Biochemist: The target is a Replication protein A OB domain-containing protein from Panicum virgatum: MLVFTKWTKVEEVLAVPPAFPMYVYSIASQEQLQARIDSRVQFTDVIGVITAISNTGTTQTKLRQGGNTKRTVTIQTPSNILLDVVLWSERATTFPADEVLKDGQTSPQVVLFVGTLVKSFGGMSLSGSSSCKWYINPDIPDTKKLLASATAGYKANCLV

The starting minibinder is: LPRIFRITDPRVRLEILALVDGDFLRAAVRYRGGPVESAHGQLEDERDVLPVYLNRHVRAEFRLLNDGTLEIVLRDNGREIWAVRIPNVR

Structure prediction before any mutation:
């Protein structure tokens, strides 16, 4: 049974009120990553230093020959774990891999992925499809913290 | 075009902002003066639930029903303590 009060007010608004921010992203903790394994509903946002980017490829299913275009971006998170973000279809082809690899020859490249799903097959990874967005070197405090840590002993990201 | 709904109920000290764009939902909740908690996700089936955890005991549950209704339920240790249904959000 649903419980309503006469004090409940619902209104459609044109914009987010200034005193009630609706955040564009919420970077997941390690506990949140574990809790969201195989969720098909809740999106997960992550940030890290890019360590590797694959070429585009395809995945074929055992039911029929064919596949979806994919690209894997490996990041090192603030907790120093490596995490694969698998981009699918248009996300795979539009990711700016050449520019990131070029810039990553001399300096760390930070990426924020917004709107991934956490998967457990083959170990934990993140899946980014049509709703997934990314921001390269975003101007946020998490980026500055990662860059400060990564500058010491930096090694170039690589194509895999 | 995304649509934004503000839901308030002063008797439970609840403020909700919900952005709906097709199957996509982004939600932010302030409960009893606590911090704003948020989540986002894709609710393709009316059985899909987007949770927003408010504290150790209380969570808000968001569902998009097949008839275009946004259902929001507040649960305290699994017990429903408040709910609203908003028709025609998509």
């Amino acid at each position: 049974m649903l419980v309503f009060t006469k004090w409940t007010k619902v209104e459609e608004v044109l914009a987010v009120p200034p005193a009630f921010p609706m955040y564009v992203y919420s970077i997941a903790s390690q506990e949140q990553l574990q809790a969201r394994i195989d969720s098909r509903v809740q999106f997960t946002d992550v940030i890290g230093v890019i360590t590797a980017i694959s070429n585009t490829g395809t995945t074929q299913t055992k039911l029929r020959q064919g596949g979806n275009t994919k690209r894997t971006v490996t990041i090192q998170t603030p907790s120093n774990i490596l995490l694969d973000v698998v981009l699918w279809s248009e996300r795979a082809t539009t990711f700016p891999a050449d520019e990131v690899l070029k810039d990553g020859q001399t300096s760390p490249q930070v990426v924020l992925f917004v709107g991934t799903l956490v998967k457990s097959f083959g170990g934990m990874s993140l899946s980014g499809s049509s709703s997934c967005k990314w921001y390269i070197n975003p101007d946020i405090p998490d980026t500055k913290k990662l860059l400060a840590s990564a500058t010491a002993g930096y090694k170039a990201n690589c194509l895999v | 075009l995304p649509r934004i709904f503000r839901i308030t109920d002063p008797r439970v000290r609840l403020e909700i902002l919900a952005l709906v764009d097709g199957d996509f939902l982004r939600a932010a909740v302030r409960y009893r003066g606590g911090p704003v908690e948020s989540a986002h996700g894709q609710l393709e089936d009316e059985r899909d639930v987007l949770p927003v955890y408010l504290n150790r005991h209380v969570r808000a549950e968001f569902r998009l029903l097949n008839d275009g209704t946004l259902e929001i339920v507040l649960r305290d240790n699994g017990r429903e303590i408040w709910a609203v249904r908003i028709p025609n959000v998509r």

Structural biologist: All structures and binding outcomes here are computed, not measured.

Biochemist: The first design puts arginine in place of binder His40, which touches target Phe43 and hydrogen-bonds to Asp45, and valine in place of Glu80, which grazes target Val3. If built, would it outbind the starting template?

Structural biologist: Probably not; they'd be even. Arg40 forms a salt bridge with Asp45, apparently trading one polar link for a comparable one, and Val80 stays peripheral.

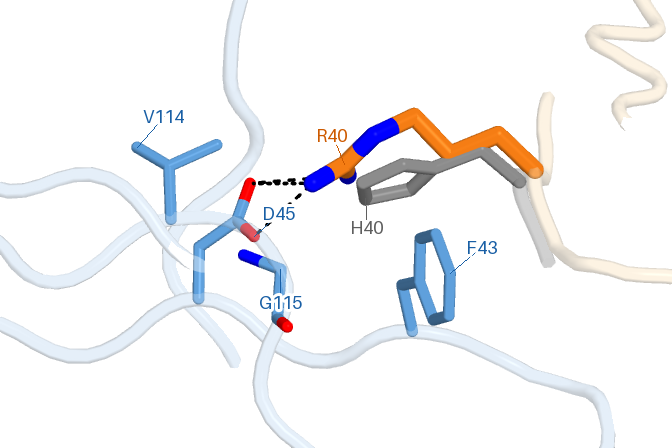
Arginine in place of His40 near target Phe43 and Asp45, with the old side chain gray, the new orange and target residues blue. Each close-up shows one of several predicted models, with close polar atoms joined by dashes; the description keeps to bonds found in a majority of the models.

Biochemist: Next come valine in place of Leu17, which lies against target Val16, Pro17, Phe20 and Met22; asparagine in place of His40; and isoleucine in place of Val49, just reaching target Val41. Upgrade or downgrade?

Structural biologist: A predicted downgrade. The shorter valine loses target Val16, and Asn40 loses the bond to Asp45. Either could be responsible.

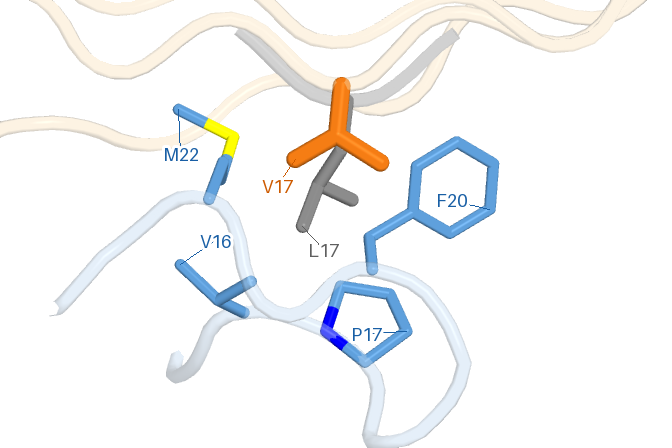
Valine in place of Leu17, by target Val16, Pro17, Phe20 and Met22.

Biochemist: Take valine in place of Leu43, which skims target Val41, and tyrosine in place of Trp82, which skims target Val3 and Thr8. Does binding rise?

Structural biologist: No, predicted binding is flat. Tyr82 meets target Phe4 and hydrogen-bonds to Thr8, but binder Val84 leaves Thr8, perhaps cancelling the gain.

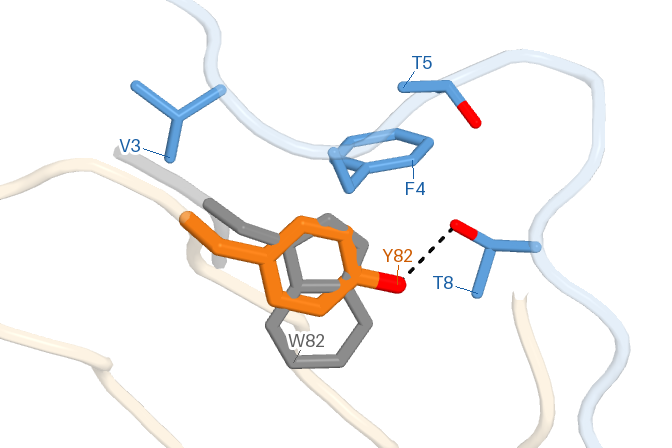
Tyrosine in place of Trp82, near target Phe4 and Thr8.

Biochemist: Consider tyrosine in place of Phe5, resting on target Glu12; glutamine in place of Thr8, backbone-paired with target Lys9; and glutamine in place of Trp82. Would that beat the template?

Structural biologist: Most likely, yes, so it becomes the template. Tyr5 and Gln8 keep the old contacts, Gln82 hydrogen-bonds to target Thr8, and binder Ala83 reaches target Phe4, though binder Arg6 loses its salt bridge with target Glu11. A smaller polar residue may suit position 82, but no mutation can be credited alone.

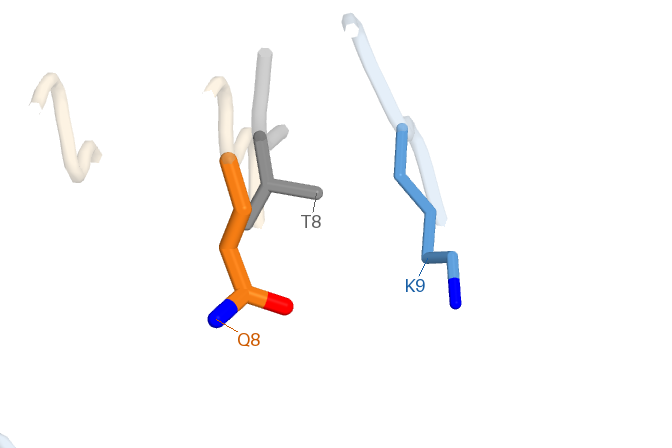
Glutamine in place of Thr8, beside target Lys9.

Biochemist: How about leucine in place of Ile7, methionine in place of Phe24 and tryptophan in place of Leu50? The old residues contact target Val10, Phe43 and Gln42, respectively. A step up or down?

Structural biologist: A large predicted step down, with no reliable bound arrangement. Tryptophan may crowd its site, or leucine may fit the strand less well than the beta-branched isoleucine, but the cause is unresolved.

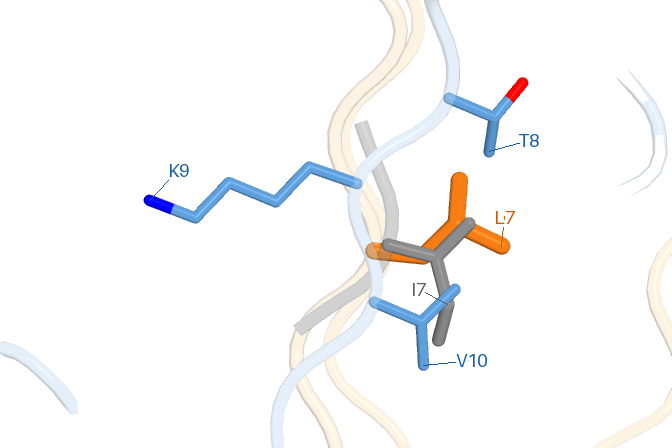
Leucine in place of Ile7, near target Thr8, Lys9 and Val10.

Biochemist: Now asparagine in place of Arg6, backbone-paired with target Glu11; valine in place of Arg26, which touches target Met22 and bonds to the Tyr23 and Val24 backbone; and aspartate in place of Glu44, grazing target Arg40. Is binding raised?

Structural biologist: No, it is predicted to fall sharply, leaving the complex uncertain. Valine cannot supply arginine's side-chain hydrogen bonds, and asparagine is less suited to strands; both might contribute.

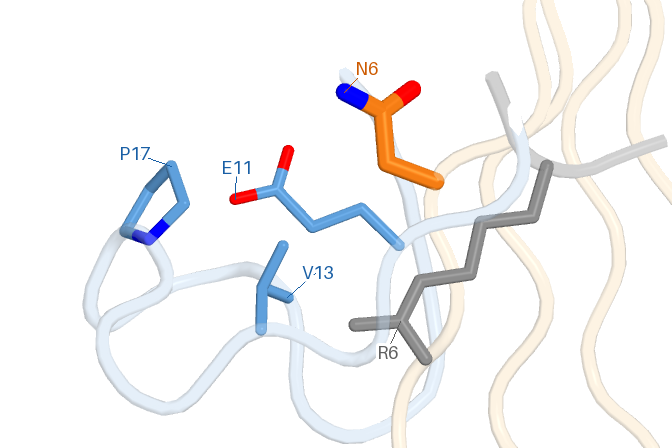
Asparagine in place of Arg6, near target Glu11 and Val13.

Biochemist: Suppose arginine goes in place of Ile4, which pairs with target Val13 and nestles against it and Ala15. Add glutamate in place of Ile16 and arginine in place of Pro51, which brush target Phe20 and Gln42, respectively. Would that outdo the template?

Structural biologist: Probably not; it would fall far short, with no dependable placement. Charges beside nonpolar target residues are a plausible cause, since shedding their water is costly.

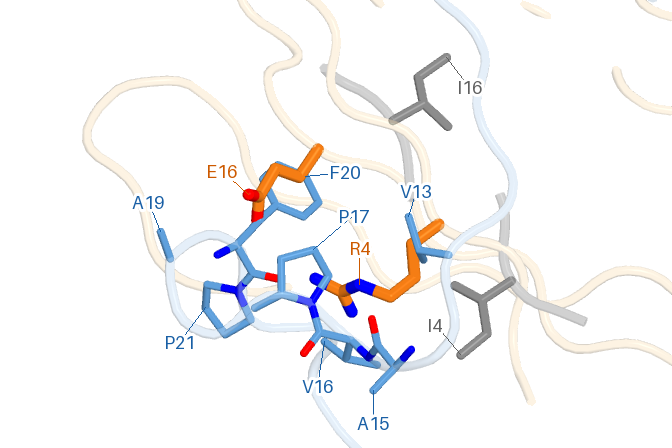
Arginine in place of Ile4 and glutamate in place of Ile16, laid onto the template's pose near target Val13, Ala15 and Phe20.

Biochemist: What of methionine in place of Phe24, against target Phe43, with tyrosine in place of Ser38, which hardly reaches target Ser26? Upgrade or downgrade?

Structural biologist: A predicted upgrade, and the new template. Met24 keeps the Phe43 contact, while Tyr38 spreads across target Met22, Tyr23, Tyr25 and Ser26. The ring probably covers surface that serine leaves bare, though the two mutations arrive together. Met24 is evidently tolerable here, which points to its companions in the earlier collapse.

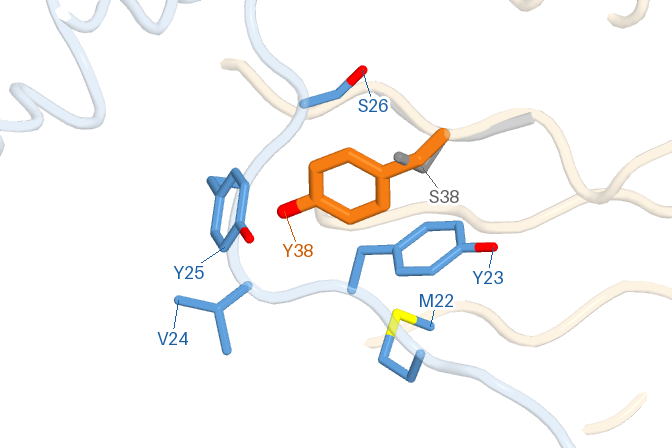
Tyrosine in place of Ser38, along target Met22 to Ser26.

Biochemist: Then proline in place of that Tyr38, with arginine in place of His40, still bonded to target Asp45. Does that strengthen binding?

Structural biologist: No, it weakens it in the prediction. Arg40 makes its salt bridge, but Pro38 retains only target Tyr23, and binder Val36 loses target Pro21 and Tyr23. Proline probably covers too little and may distort the strand.

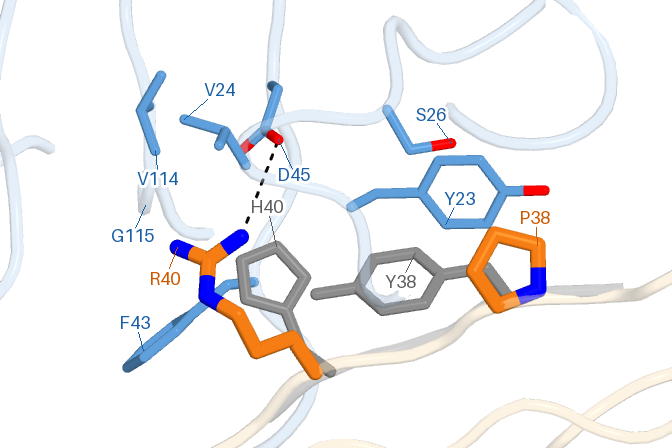
Proline in place of Tyr38 and arginine in place of His40, near target Tyr23, Phe43 and Asp45.

Biochemist: Try phenylalanine in place of Tyr5, on target Glu12, and threonine in place of Gln8, by target Lys9, again with arginine in place of His40. Would it surpass the template?

Structural biologist: Probably not; it would fall short. Salt bridges form to target Glu11 and Asp45, but binder Leu19 leaves target Met22, and Val36 again loses its partners. The added ion pairs seem not to repay the lost packing.

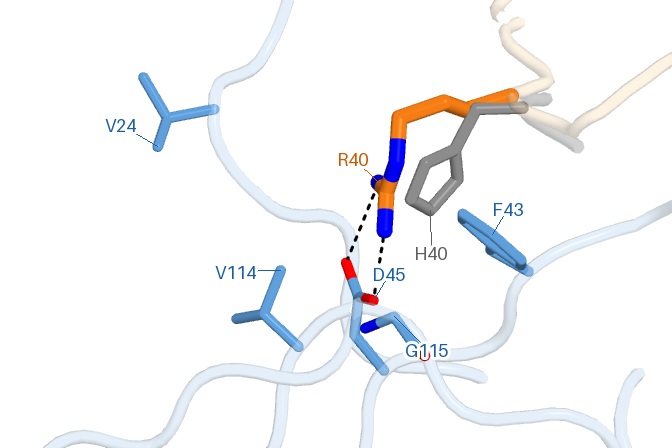
Arginine in place of His40, near target Val24, Phe43 and Asp45.

Biochemist: Next are valine in place of Glu15, which leans on target Phe20; tyrosine in place of Ala27, just touching target Met22; and serine in place of Gly41, skirting target Val41, Gln42 and Phe43. Better or worse?

Structural biologist: Far worse, by prediction, with no trustworthy complex. Gly41 sits between binder residues that pair with the target's backbone, so a side chain might disturb that pairing. The bulky tyrosine is another suspect.

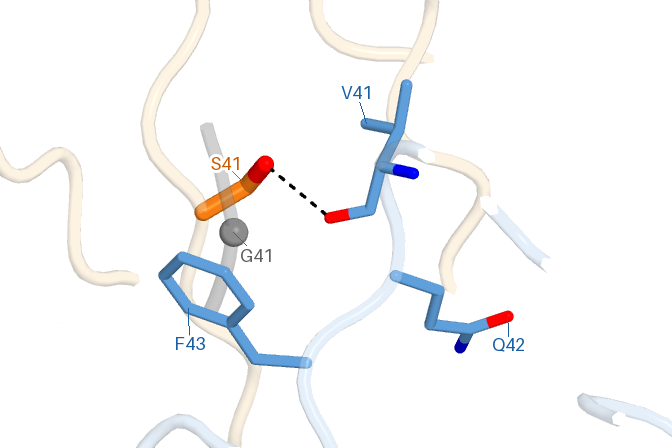
Serine in place of Gly41, beside target Val41, Gln42 and Phe43.

Biochemist: Put valine in place of each of Ile4, by target Val13 and Ala15; Leu17, by target Phe20 and its neighbors; and Gly41. Does binding go up?

Structural biologist: No, predicted binding drops steeply, and the binder's position is again unresolved. Shortening those nonpolar side chains may loosen the fit. This also fits a need for glycine at 41, without isolating it.

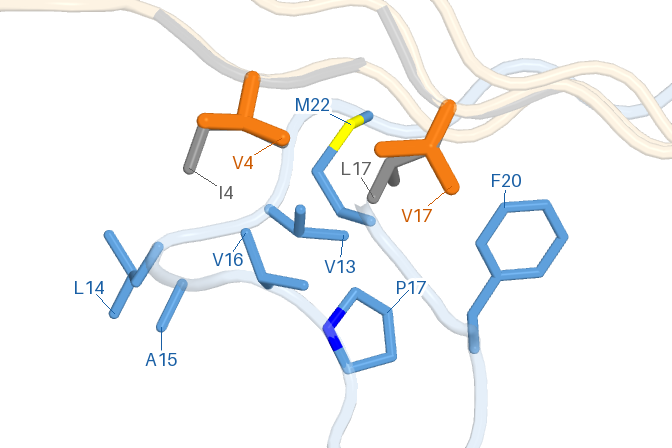
Valine in place of Ile4 and Leu17, laid onto the template's pose near target Val13, Ala15 and Phe20.

Biochemist: Imagine leucine in place of His40, the partner of target Phe43 and Asp45, and valine in place of Leu50, which covers target Val41 and Gln42. Would this top the template?

Structural biologist: Probably not; it would trail far behind, without a convincing binding mode. Leucine cannot hydrogen-bond to Asp45, and valine may be too short for its site.

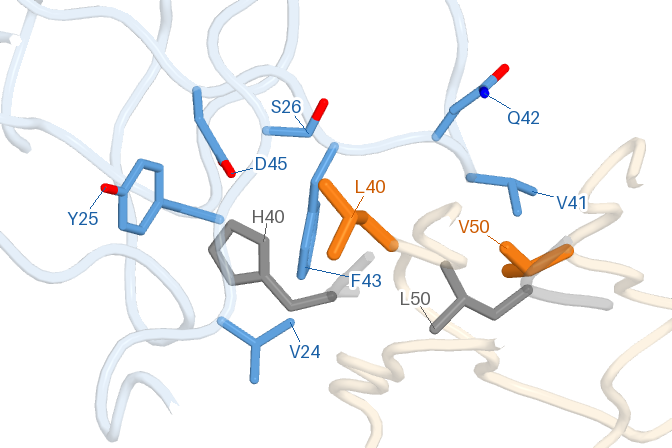
Leucine in place of His40 and valine in place of Leu50, near target Val41, Gln42, Phe43 and Asp45.

Biochemist: And phenylalanine in place of Tyr5, on target Glu12, with asparagine in place of Asp9, which touches target Trp7 and hydrogen-bonds to Thr8? Upgrade or downgrade?

Structural biologist: Neither; a predicted sideways move. Phe5 still rests on Glu12, and Asn9 keeps Trp7 and the hydrogen bond. Neither the tyrosine hydroxyl nor the aspartate charge seems essential.

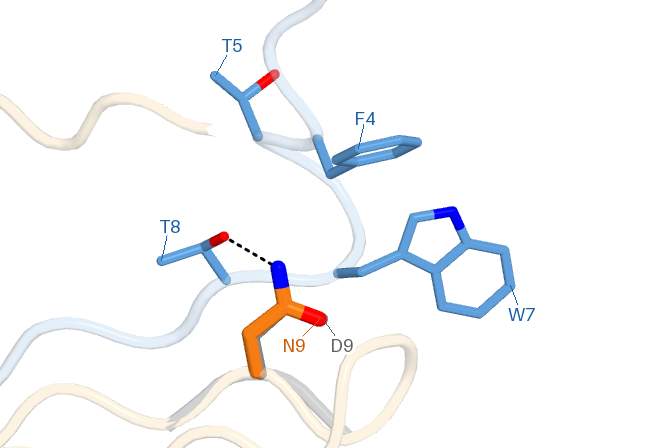
Asparagine in place of Asp9, near target Trp7 and Thr8.

Biochemist: Take phenylalanine in place of Ile4, against target Val13 and Ala15, and valine in place of Tyr38, along target Met22 to Ser26. Does binding improve?

Structural biologist: No, it is expected to decline. Phe4 trades Ala15 for target Val16, while Val38 only grazes the target. As with proline, losing the ring's coverage is the likelier cost.

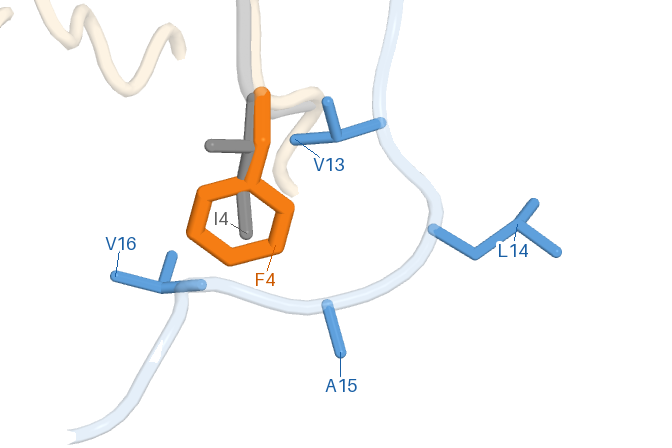
Phenylalanine in place of Ile4, near target Val13, Ala15 and Val16.

Biochemist: Now methionine in place of Asp9, bonded to target Thr8, and tyrosine in place of Leu17, amid target Val16, Pro17, Phe20 and Met22. Would that beat the template?

Structural biologist: Probably not; it would lag. Met9 loses the hydrogen bond that asparagine preserves, and Tyr17 gains target Val13 but leaves Met22. Either the missing polar group or a poorer fit could explain it.

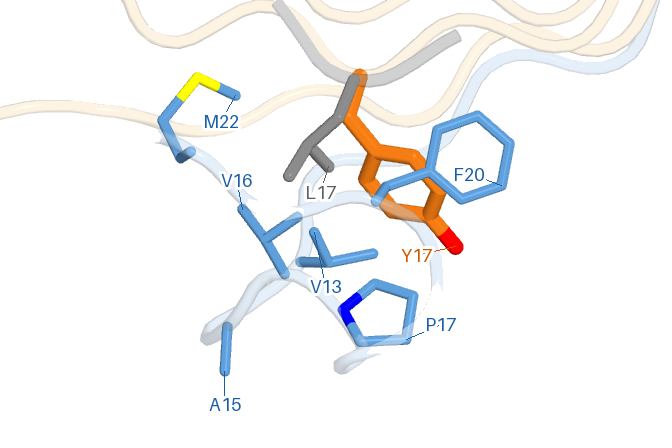
Tyrosine in place of Leu17, near target Val13, Phe20 and Met22.

Biochemist: Consider asparagine in place of Arg11, on target Trp7; glutamate in place of Ala28, on target Phe20 and Met22; and isoleucine in place of Leu43, on target Val41. A gain or a loss?

Structural biologist: Neither, by prediction, so the template stays. Asn11 keeps Trp7. Glu28 bonds to the backbone of target Tyr23 but gives up Phe20, and Ile43 loosens from Val41, so the changes may balance.

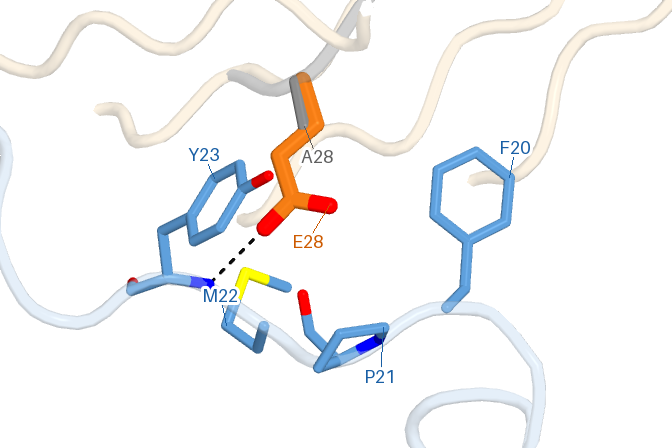
Glutamate in place of Ala28, near target Phe20, Met22 and Tyr23.

Biochemist: Which design is best overall, and what does this target want?

Structural biologist: The one carrying Tyr5, Gln8, Met24, Tyr38 and Gln82, confidently modelled and predicted to bind far better than the start: LPRIYRIQDPRVRLEILALVDGDMLRAAVRYRGGPVEYAHGQLEDERDVLPVYLNRHVRAEFRLLNDGTLEIVLRDNGREIQAVRIPNVR

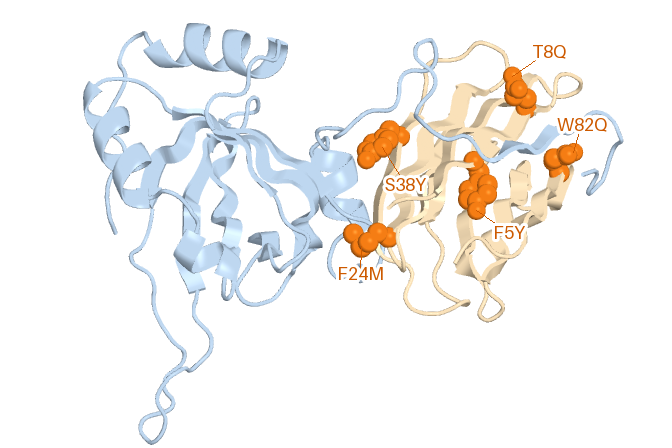
The final complex, with the target pale blue, the binder pale orange and side chains that differ from the start as orange spheres.

Structural biologist: The predictions favor backbone pairing on two fronts: binder positions 4, 6 and 8 with target Val13, Glu11 and Lys9, and binder 40 and 42 with target Phe43 and Val41. Between them, the target's stretch from Val16 to Ser26 appears to want close packing, from leucine at binder 17 and a broad aromatic ring at 38. Medium nonpolar side chains suit binder 4, 7, 24 and 50.

The favored polar partners are aspartate or asparagine at 9 and glutamine at 82 for target Thr8, arginine at 26 for the target's Tyr23 backbone, and histidine at 40 for target Asp45. Designs with arginine at 40 gain a salt bridge but no predicted affinity.

Avoid charges at 4 and 16, resizing 17 or 50, shrinking 38, a nonpolar residue at 9 or 40, and any side chain at 41. Each warning rests on mutations made in combination, so it remains an inference.